# Designing a nanobody against glycine cleavage system H protein

Target, bacterial glycine cleavage system H protein: MSDKKYSREHEWVETGADGIATIGITVHAQDALGDVVFVDLPEVGRVLAAGEVAGVVESVKAAADVYAPLSGEVTEVNEGLRNDPSLANSDPLGAGWFFRVRPSAPDEFGTLLDEPGYAEFVKSAS

Starting nanobody (both chains are numbered sequentially): EVQLVESGGGVVQPGGSLRLSCVASRISVSKLVMAWYRQTPGNQRDWLATISMRGITRYADSVKGRFTVSRDNAKNTVYLQMNSLRPEDTALYYCRDYHYDYWGQGTLVTVSS

A model of the two together, with the target as the first chain:
Amino acid sequence: MSDKKYSREHEWVETGADGIATIGITVHAQDALGDVVFVDLPEVGRVLAAGEVAGVVESVKAAADVYAPLSGEVTEVNEGLRNDPSLANSDPLGAGWFFRVRPSAPDEFGTLLDEPGYAEFVKSAS
Amino acid sequence: EVQLVESGGGVVQPGGSLRLSCVASRISVSKLVMAWYRQTPGNQRDWLATISMRGITRYADSVKGRFTVSRDNAKNTVYLQMNSLRPEDTALYYCRDYHYDYWGQGTLVTVSS
Repeated sequence: MSDKKYSREHEWVETGADGIATIGITVHAQDALGDVVFVDLPEVGRVLAAGEVAGVVESVKAAADVYAPLSGEVTEVNEGLRNDPSLANSDPLGAGWFFRVRPSAPDEFGTLLDEPGYAEFVKSAS
Repeated sequence: EVQLVESGGGVVQPGGSLRLSCVASRISVSKLVMAWYRQTPGNQRDWLATISMRGITRYADSVKGRFTVSRDNAKNTVYLQMNSLRPEDTALYYCRDYHYDYWGQGTLVTVSS
């Protein structure tokens, strides 16, 4: 029972009972980035379009954009991650979450990969 | 081998300005997340400002609007522009890189009352 969905940009999405989507980067993404030392998160209240750059993650090896996997308004950002970016490495699927949105276009969920689909995507792209 | 060297500290009157420099050797500042800290005797180093590899800046509330961090990649230097200085800004100022977690030796700023 995986509740997470995935983008081809290596973000995960998990929707809570209240309909709010939590977004972070995948285990694959944090592994490829290496040690994360800085994150830029969107402002609360910002309205994102799916595919828009929502933030930036910067590691000892690289800087990468974090894209919005769904359209919606940002309701919360992870201040703990801003203060300790290494959470993106140590707990990318949990405490290392990035931001939350209230989705505005429910049909966009169909564009996201389930866990087996994402695993196959990562395998074929490498 | 990698060194960070701060400079630009000195004695200044309240309301004055100083620009601190942090020159890096043997690594490009364009590839680093860099920050400024300060320390008074007997206290922890306080974070002041960060500049990311992409030039995104963050500031502590105590200095926001008065201090500006910037970077000059051609000179391999990160700056801290300090305006409207107050006696409580008197401290030893350090730059830090988050990639290697290296600190400079510090530069002293004294704001005379």

All structures and binding effects here, however plausible, are computed rather than measured.

## CDR2 and its surroundings

Problem: Binder Thr50 and Arg58 rest on target Phe38. Binder Arg54 touches target Val56, Glu58 and Ala63 and forms a salt bridge with Asp65. Would T50L+R54S+R58N strengthen the grip?

Solution: No, the predicted grip is far weaker, with no reliable pose. Leucine may crowd Phe38 while both arginines' contacts are given up. The starting design remains the current lead.

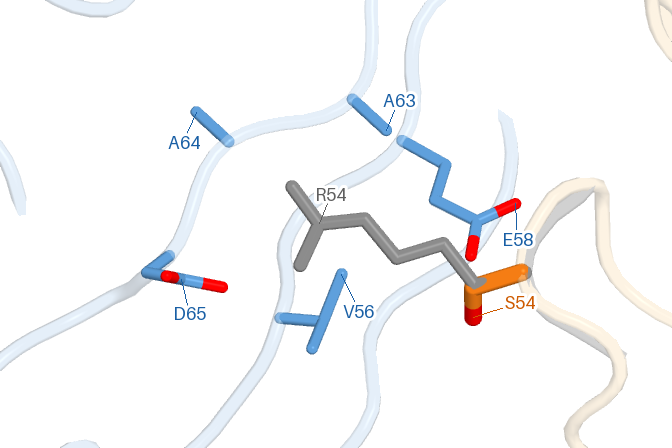
R54S overlaid on the earlier pose near target Glu58 and Asp65, with the old side chain gray, the new orange and target residues blue. In every panel, a dashed line is a polar contact in that particular model; a bond that most other predictions lack is treated as absent in the text.

Problem: Binder Lys31 has no steady partner, while Thr50 and Arg54 sit as before. Does K31R+T50V+R54N weaken the interaction?

Solution: No, the modelled interaction tightens greatly, and this becomes the current lead. Arg31 stays unengaged, Val50 packs on target Phe38, and Asn54 hydrogen-bonds to target Glu58, giving up the Asp65 bridge. Binder Tyr37 and Arg96 now hydrogen-bond to target Asn83, and binder Trp47 meets target Arg82. Valine's nonpolar surface and this wider footprint may help, though no change is isolated.

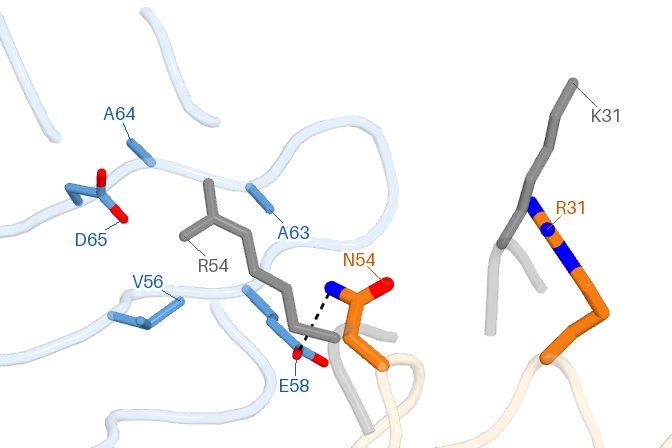
R54N and K31R, with target Val56, Glu58 and Asp65.

Problem: Binder Ile56 lies against target Phe38, Asp40 and Val56, and binder Arg96 bonds to the backbone of target Asn83. Could I56L+R96H weaken the interaction?

Solution: Yes, the prediction is much weaker, with no dependable placement. Leucine branches differently from isoleucine, and histidine may be too short to reach Asn83.

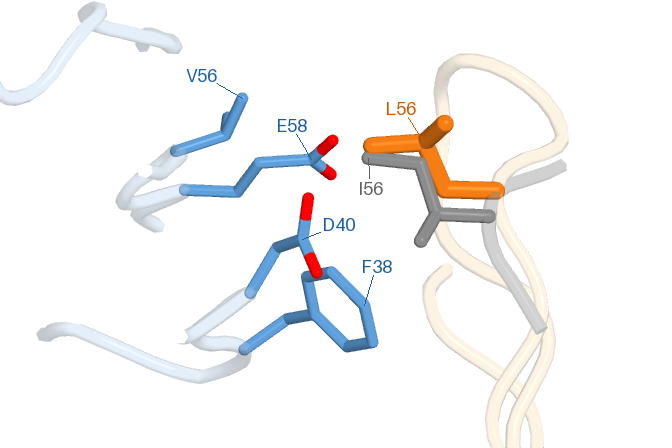
I56L beside target Phe38, Asp40 and Val56.

Problem: Binder Met53 packs on target Glu58 and bonds to it through the backbone. Binder Arg58 now pairs with target Asp40, and binder His99 touches target Val37. Would M53H+R58Y+H99Y tighten or loosen the grip?

Solution: Loosen it considerably, by prediction, leaving no trustworthy pose. Tyrosine cannot replace the salt bridge, and the new rings may fit poorly.

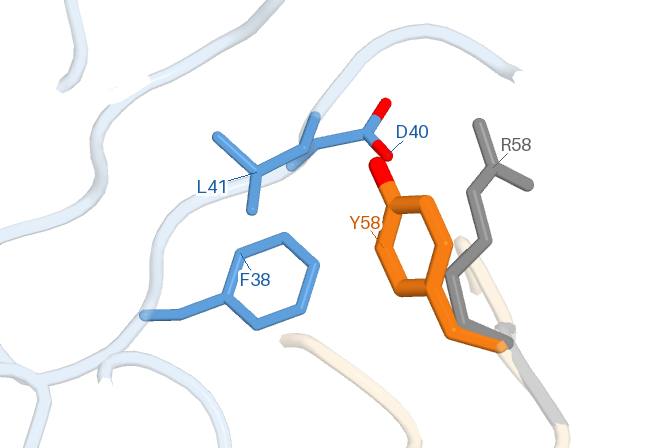
R58Y overlaid on the earlier pose near target Phe38 and Asp40.

## The loops around target Val37 and Phe38

Problem: Binder Ile56 covers target Phe38, Asp40 and Val56. Binder Tyr98 packs on target Val37 and Pro85 and bonds to the Arg82 backbone. Would swapping the current lead for I56A+Y98L improve our hit?

Solution: No, it is a large predicted setback, and the binder finds no clear position. Both side chains shrink, probably leaving gaps, and leucine has no hydroxyl to offer.

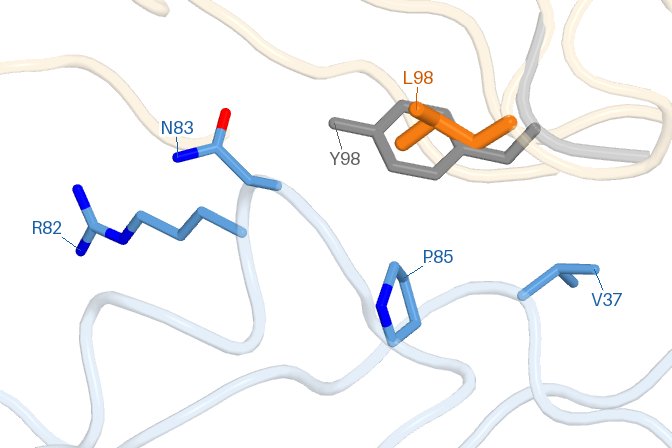
Y98L overlaid on the earlier pose near target Val37, Arg82 and Pro85.

Problem: Binder Val33 sits against target Val37 and Phe38, and binder His99 also touches Val37. Which binds more tightly, V33W+H99L or the current lead?

Solution: The current lead, by a wide computed margin. The variant has no convincing pose, perhaps because tryptophan overfills a space suited to valine.

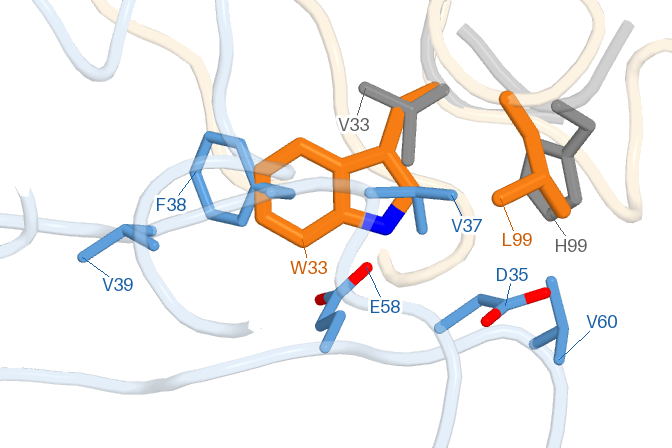
V33W and H99L overlaid on the earlier pose near target Val37 and Phe38.

Problem: Binder Val50 contacts target Phe38, Asn54 bonds to target Glu58, and Tyr98 spans target Val37, Arg82 and Pro85. Would V50T+N54R+Y98L strengthen the grip?

Solution: No, the expected grip is far weaker. Thr50 still meets Phe38 and Arg54 regains target Asp65, but Leu98 only grazes Val37. The pose shifts: binder Tyr37 and Trp47 lose their contacts, and binder Arg58 leaves target Asp40 for the like-charged Arg82. One recovered salt bridge apparently cannot offset this.

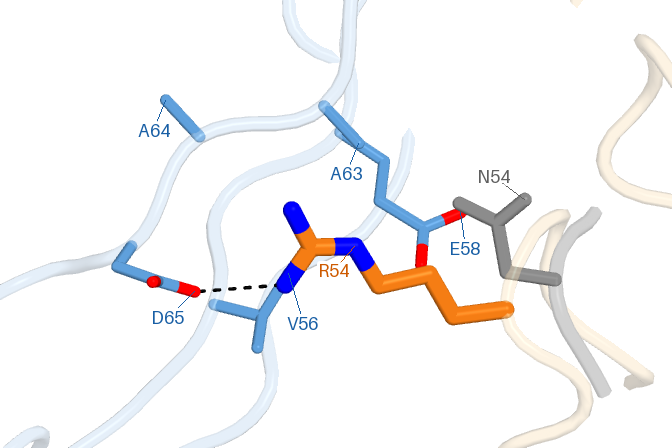
N54R beside target Val56, Ala63 and Asp65.

Problem: Binder Val33 touches target Val37 and Phe38, Asn54 holds target Glu58, and Tyr59 just brushes target Arg82. Does V33L+N54R+Y59K weaken the interaction?

Solution: Yes, severely in the model, which yields no reliable complex. Leucine may be too large at position 33, and lysine could bring positive charge near Arg82.

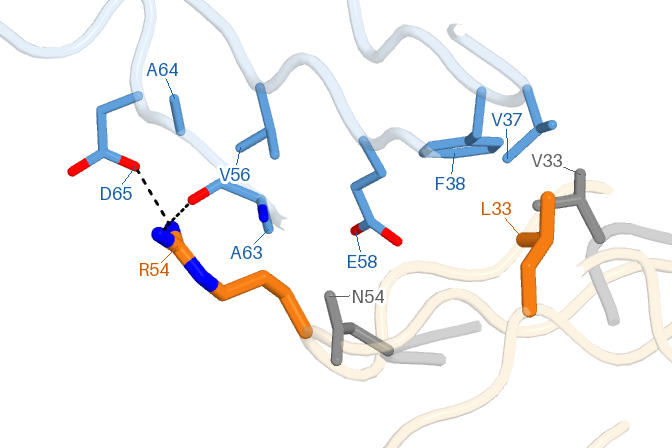
N54R and V33L, with target Val37, Phe38, Glu58 and Asp65.

Problem: Binder Arg31 has no lasting contact, and His99 leans on target Val37. Could R31K+H99S weaken the interaction?

Solution: Yes, it is predicted to weaken it greatly. Lys31 is also unengaged, Ser99 hardly reaches Val37, and binder Met53 stops packing on target Glu58. Losing the histidine ring may matter, but these modest differences do not fully explain so large a drop.

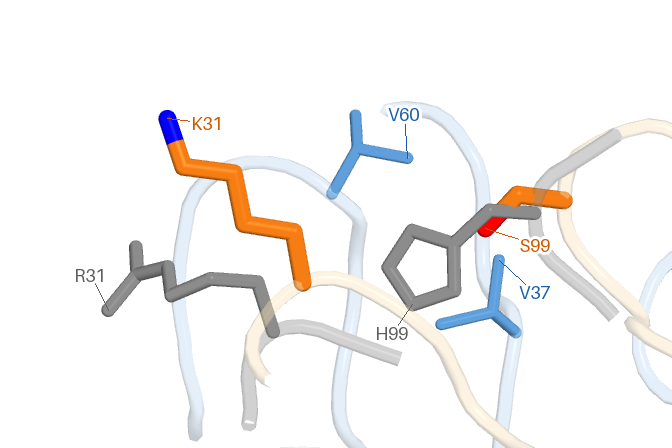
H99S and R31K, with target Val37 and Val60.

## Facing target Glu58 and Asp40

Problem: Binder Val50, Met53 and Arg58 engage target Phe38, Glu58 and Asp40, respectively. Would V50I+M53F+R58S tighten or loosen the grip?

Solution: Loosen it sharply, according to the prediction, with no settled pose. Added bulk at positions 50 and 53 may obstruct the fit, and serine forfeits the salt bridge.

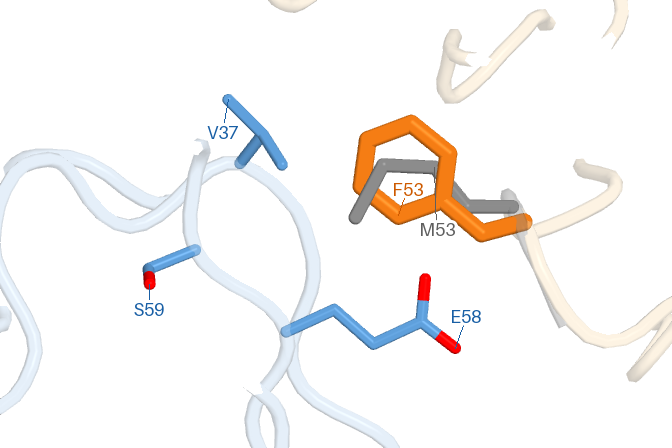
M53F overlaid on the earlier pose near target Val37, Glu58 and Ser59.

Problem: Binder Asn54 bonds to target Glu58, Tyr98 reaches target Val37, Arg82 and Pro85, and His99 touches Val37. Would swapping the current lead for N54D+Y98W+H99T improve our hit?

Solution: No, the computed setback is large. Asp54 keeps a backbone bond to Glu58 but puts two negative charges together. Trp98 only skims target Val37 and Phe38, and Thr99 meets target Val60. The binder shifts, losing its Tyr37 and Trp47 contacts and the bridge to target Asp40. Repulsion and a poorly seated ring may both contribute.

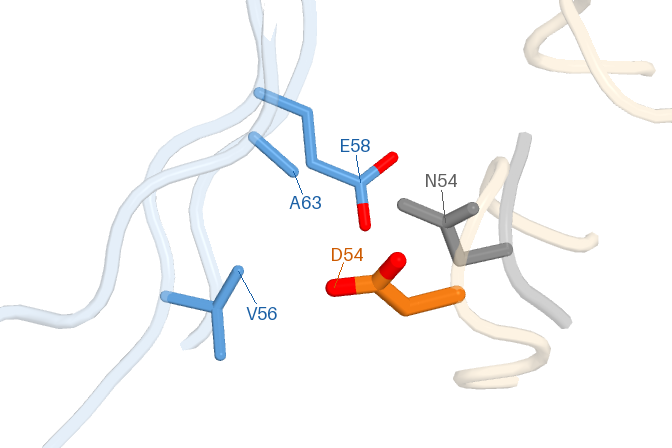
N54D beside target Val56, Glu58 and Ala63.

Problem: Binder Ser52 packs on target Phe38 and hydrogen-bonds to Glu58, while binder Arg58 pairs with target Asp40. Which binds more tightly, S52H+R58S or the current lead?

Solution: The current lead is predicted to, by far, and the variant cannot be placed reliably. Histidine probably crowds the serine's niche, while the charge pair disappears.

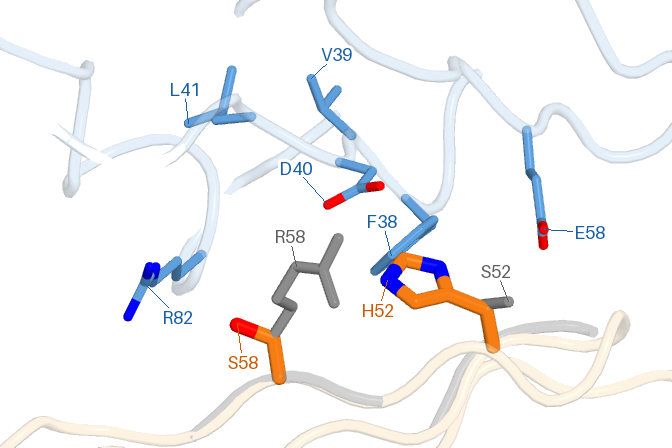
S52H and R58S overlaid on the earlier pose near target Phe38, Asp40 and Glu58.

Problem: Binder Ser52 and Ile56 both touch target Phe38, Ser52 also bonds to target Glu58, and Arg96 bonds to target Asn83. Would S52N+I56L+R96S strengthen the grip?

Solution: No, the modelled grip is much weaker and the pose uncertain. Asparagine and leucine may disturb the fit around Phe38, and serine lacks arginine's reach.

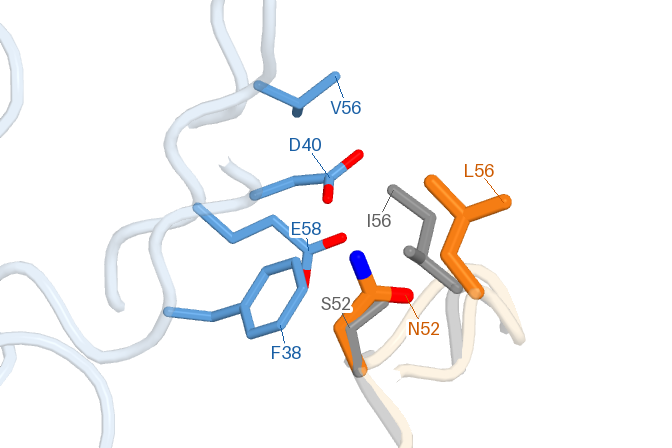
S52N and I56L overlaid on the earlier pose near target Phe38 and Glu58.

## Across CDR2 and CDR3

Problem: Binder Asn54 bonds to target Glu58, Arg58 to target Asp40, and Tyr98 to the backbone of target Arg82. Does N54S+R58E+Y98F weaken the interaction?

Solution: Yes, it is predicted to weaken it, though less than in the other losses so far. Ser54 still bonds to target Glu58. The binder's new Glu58 pairs with target Arg82, packs on Phe38 and bonds to the Leu41 backbone, but lies near the like-charged Asp40. Phe98 packs on target Val37 and Pro85 without the hydrogen bond. Retained packing may soften the cost of repulsion and the missing hydroxyl.

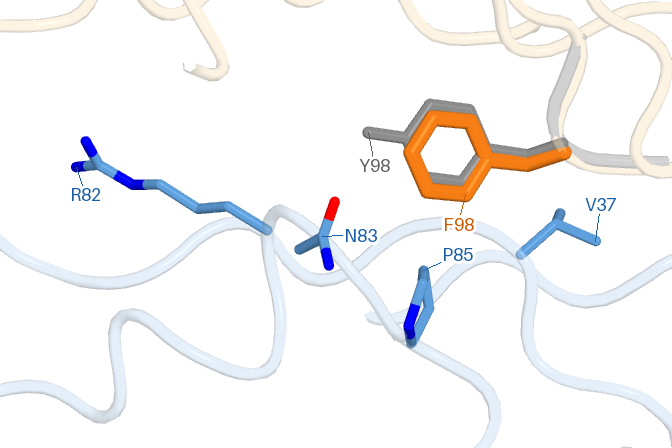
Y98F beside target Val37, Arg82 and Pro85.

Problem: Binder Val33 contacts target Val37 and Phe38, Met53 lies along target Glu58, and His99 meets Val37. Could V33F+M53H+H99I weaken the interaction?

Solution: Yes, the expected loss is large, with no credible pose. As in the other steps that enlarge Val33, crowding is plausible, although the accompanying changes could be responsible.

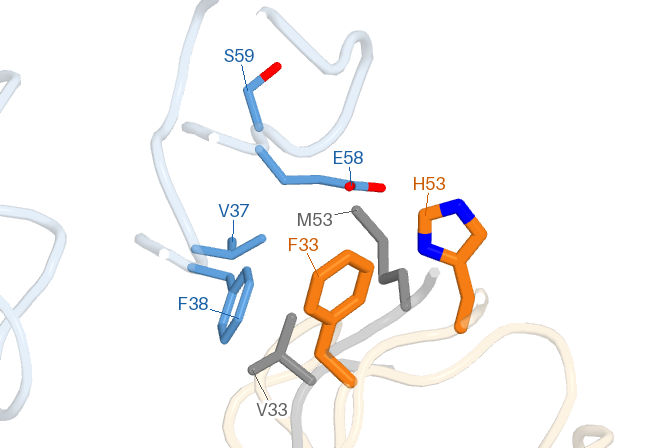
V33F and M53H, with target Val37, Phe38 and Glu58.

Problem: Binder Asn54 packs on and hydrogen-bonds to target Glu58, while Tyr59 scarcely touches target Arg82. Would N54L+Y59S tighten or loosen the grip?

Solution: Tighten it, in the prediction, and this becomes the current lead. Leu54 packs on Glu58 and bonds through the backbone, so a polar side chain seems unnecessary here. Ser59 stays marginal to Arg82. The contacts change too little to explain the gain or credit either change.

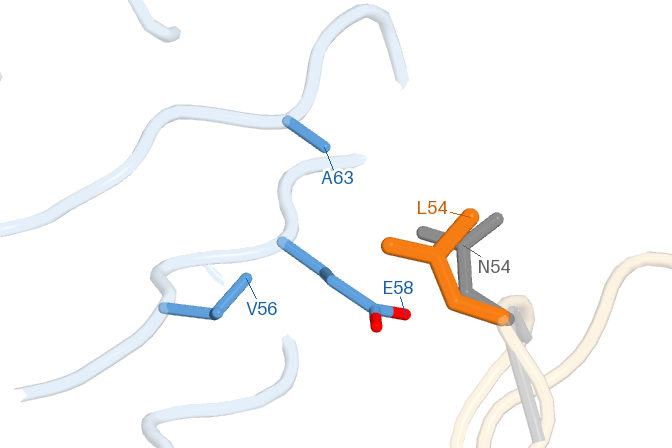
N54L beside target Val56, Glu58 and Ala63.

Problem: Binder Val50 rests on target Phe38 and Met53 on target Glu58. Binder Tyr98 now packs on target Arg82 and Pro85, still bonding to the Arg82 backbone. Would swapping the current lead for V50T+M53R+Y98R improve our hit?

Solution: No, it is a major predicted setback, without a dependable pose. Arg98 replaces an aromatic ring with a charge that may repel Arg82, and threonine offers Phe38 a more polar surface.

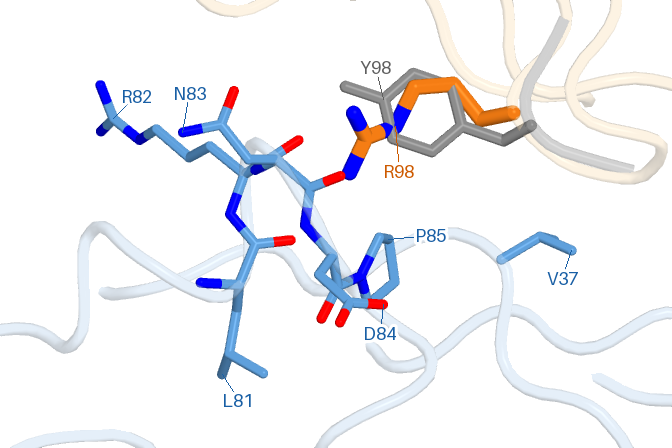
Y98R overlaid on the earlier pose near target Arg82, Asn83 and Pro85.

## The interface as a whole

The best design carries K31R+T50V+R54L+Y59S. It has a confidently modelled interface and is predicted to bind far better than the start.

Final sequence: EVQLVESGGGVVQPGGSLRLSCVASRISVSRLVMAWYRQTPGNQRDWLAVISMLGITRSADSVKGRFTVSRDNAKNTVYLQMNSLRPEDTALYYCRDYHYDYWGQGTLVTVSS

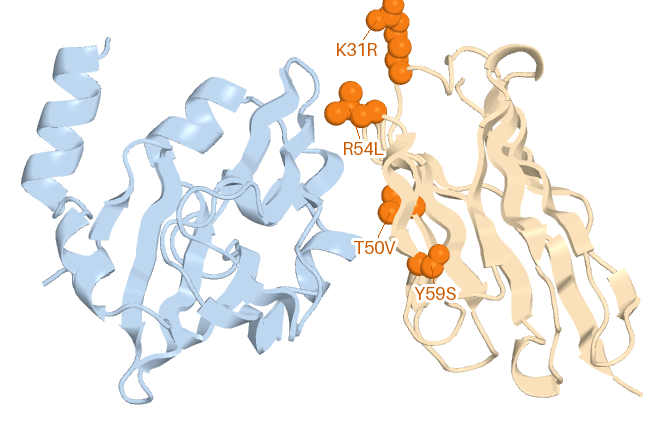
The final complex, with the target pale blue, the binder pale orange and side chains that differ from the start as orange spheres.

Because changes always come in groups, the preferences at single positions are inferences. Around target Val37 and Phe38, the predictions favor compact, branched nonpolar side chains: binder Val33, Val50 and Ile56, with His99 covering target Val37 and Val60. At target Glu58 they favor a small hydrogen-bonding Ser52, a flexible Met53 and an uncharged residue such as leucine at 54. The bridge to target Asp65 appears dispensable.

Positive binder residues meet the other acids, Arg58 pairing with target Asp40 and Lys64 with target Glu43. The patch formed by target Arg82, Asn83 and Pro85 is held by binder Tyr37, Trp47, Arg96 and Tyr98, where aromatic packing and hydrogen bonds both seem useful.

The predictions disfavor extra bulk at binder positions 33, 50 and 52, rings at 53, and replacing Ile56, Arg58, Arg96, Tyr98 or His99. They also argue against placing like charges beside target Asp40, Glu58 or Arg82.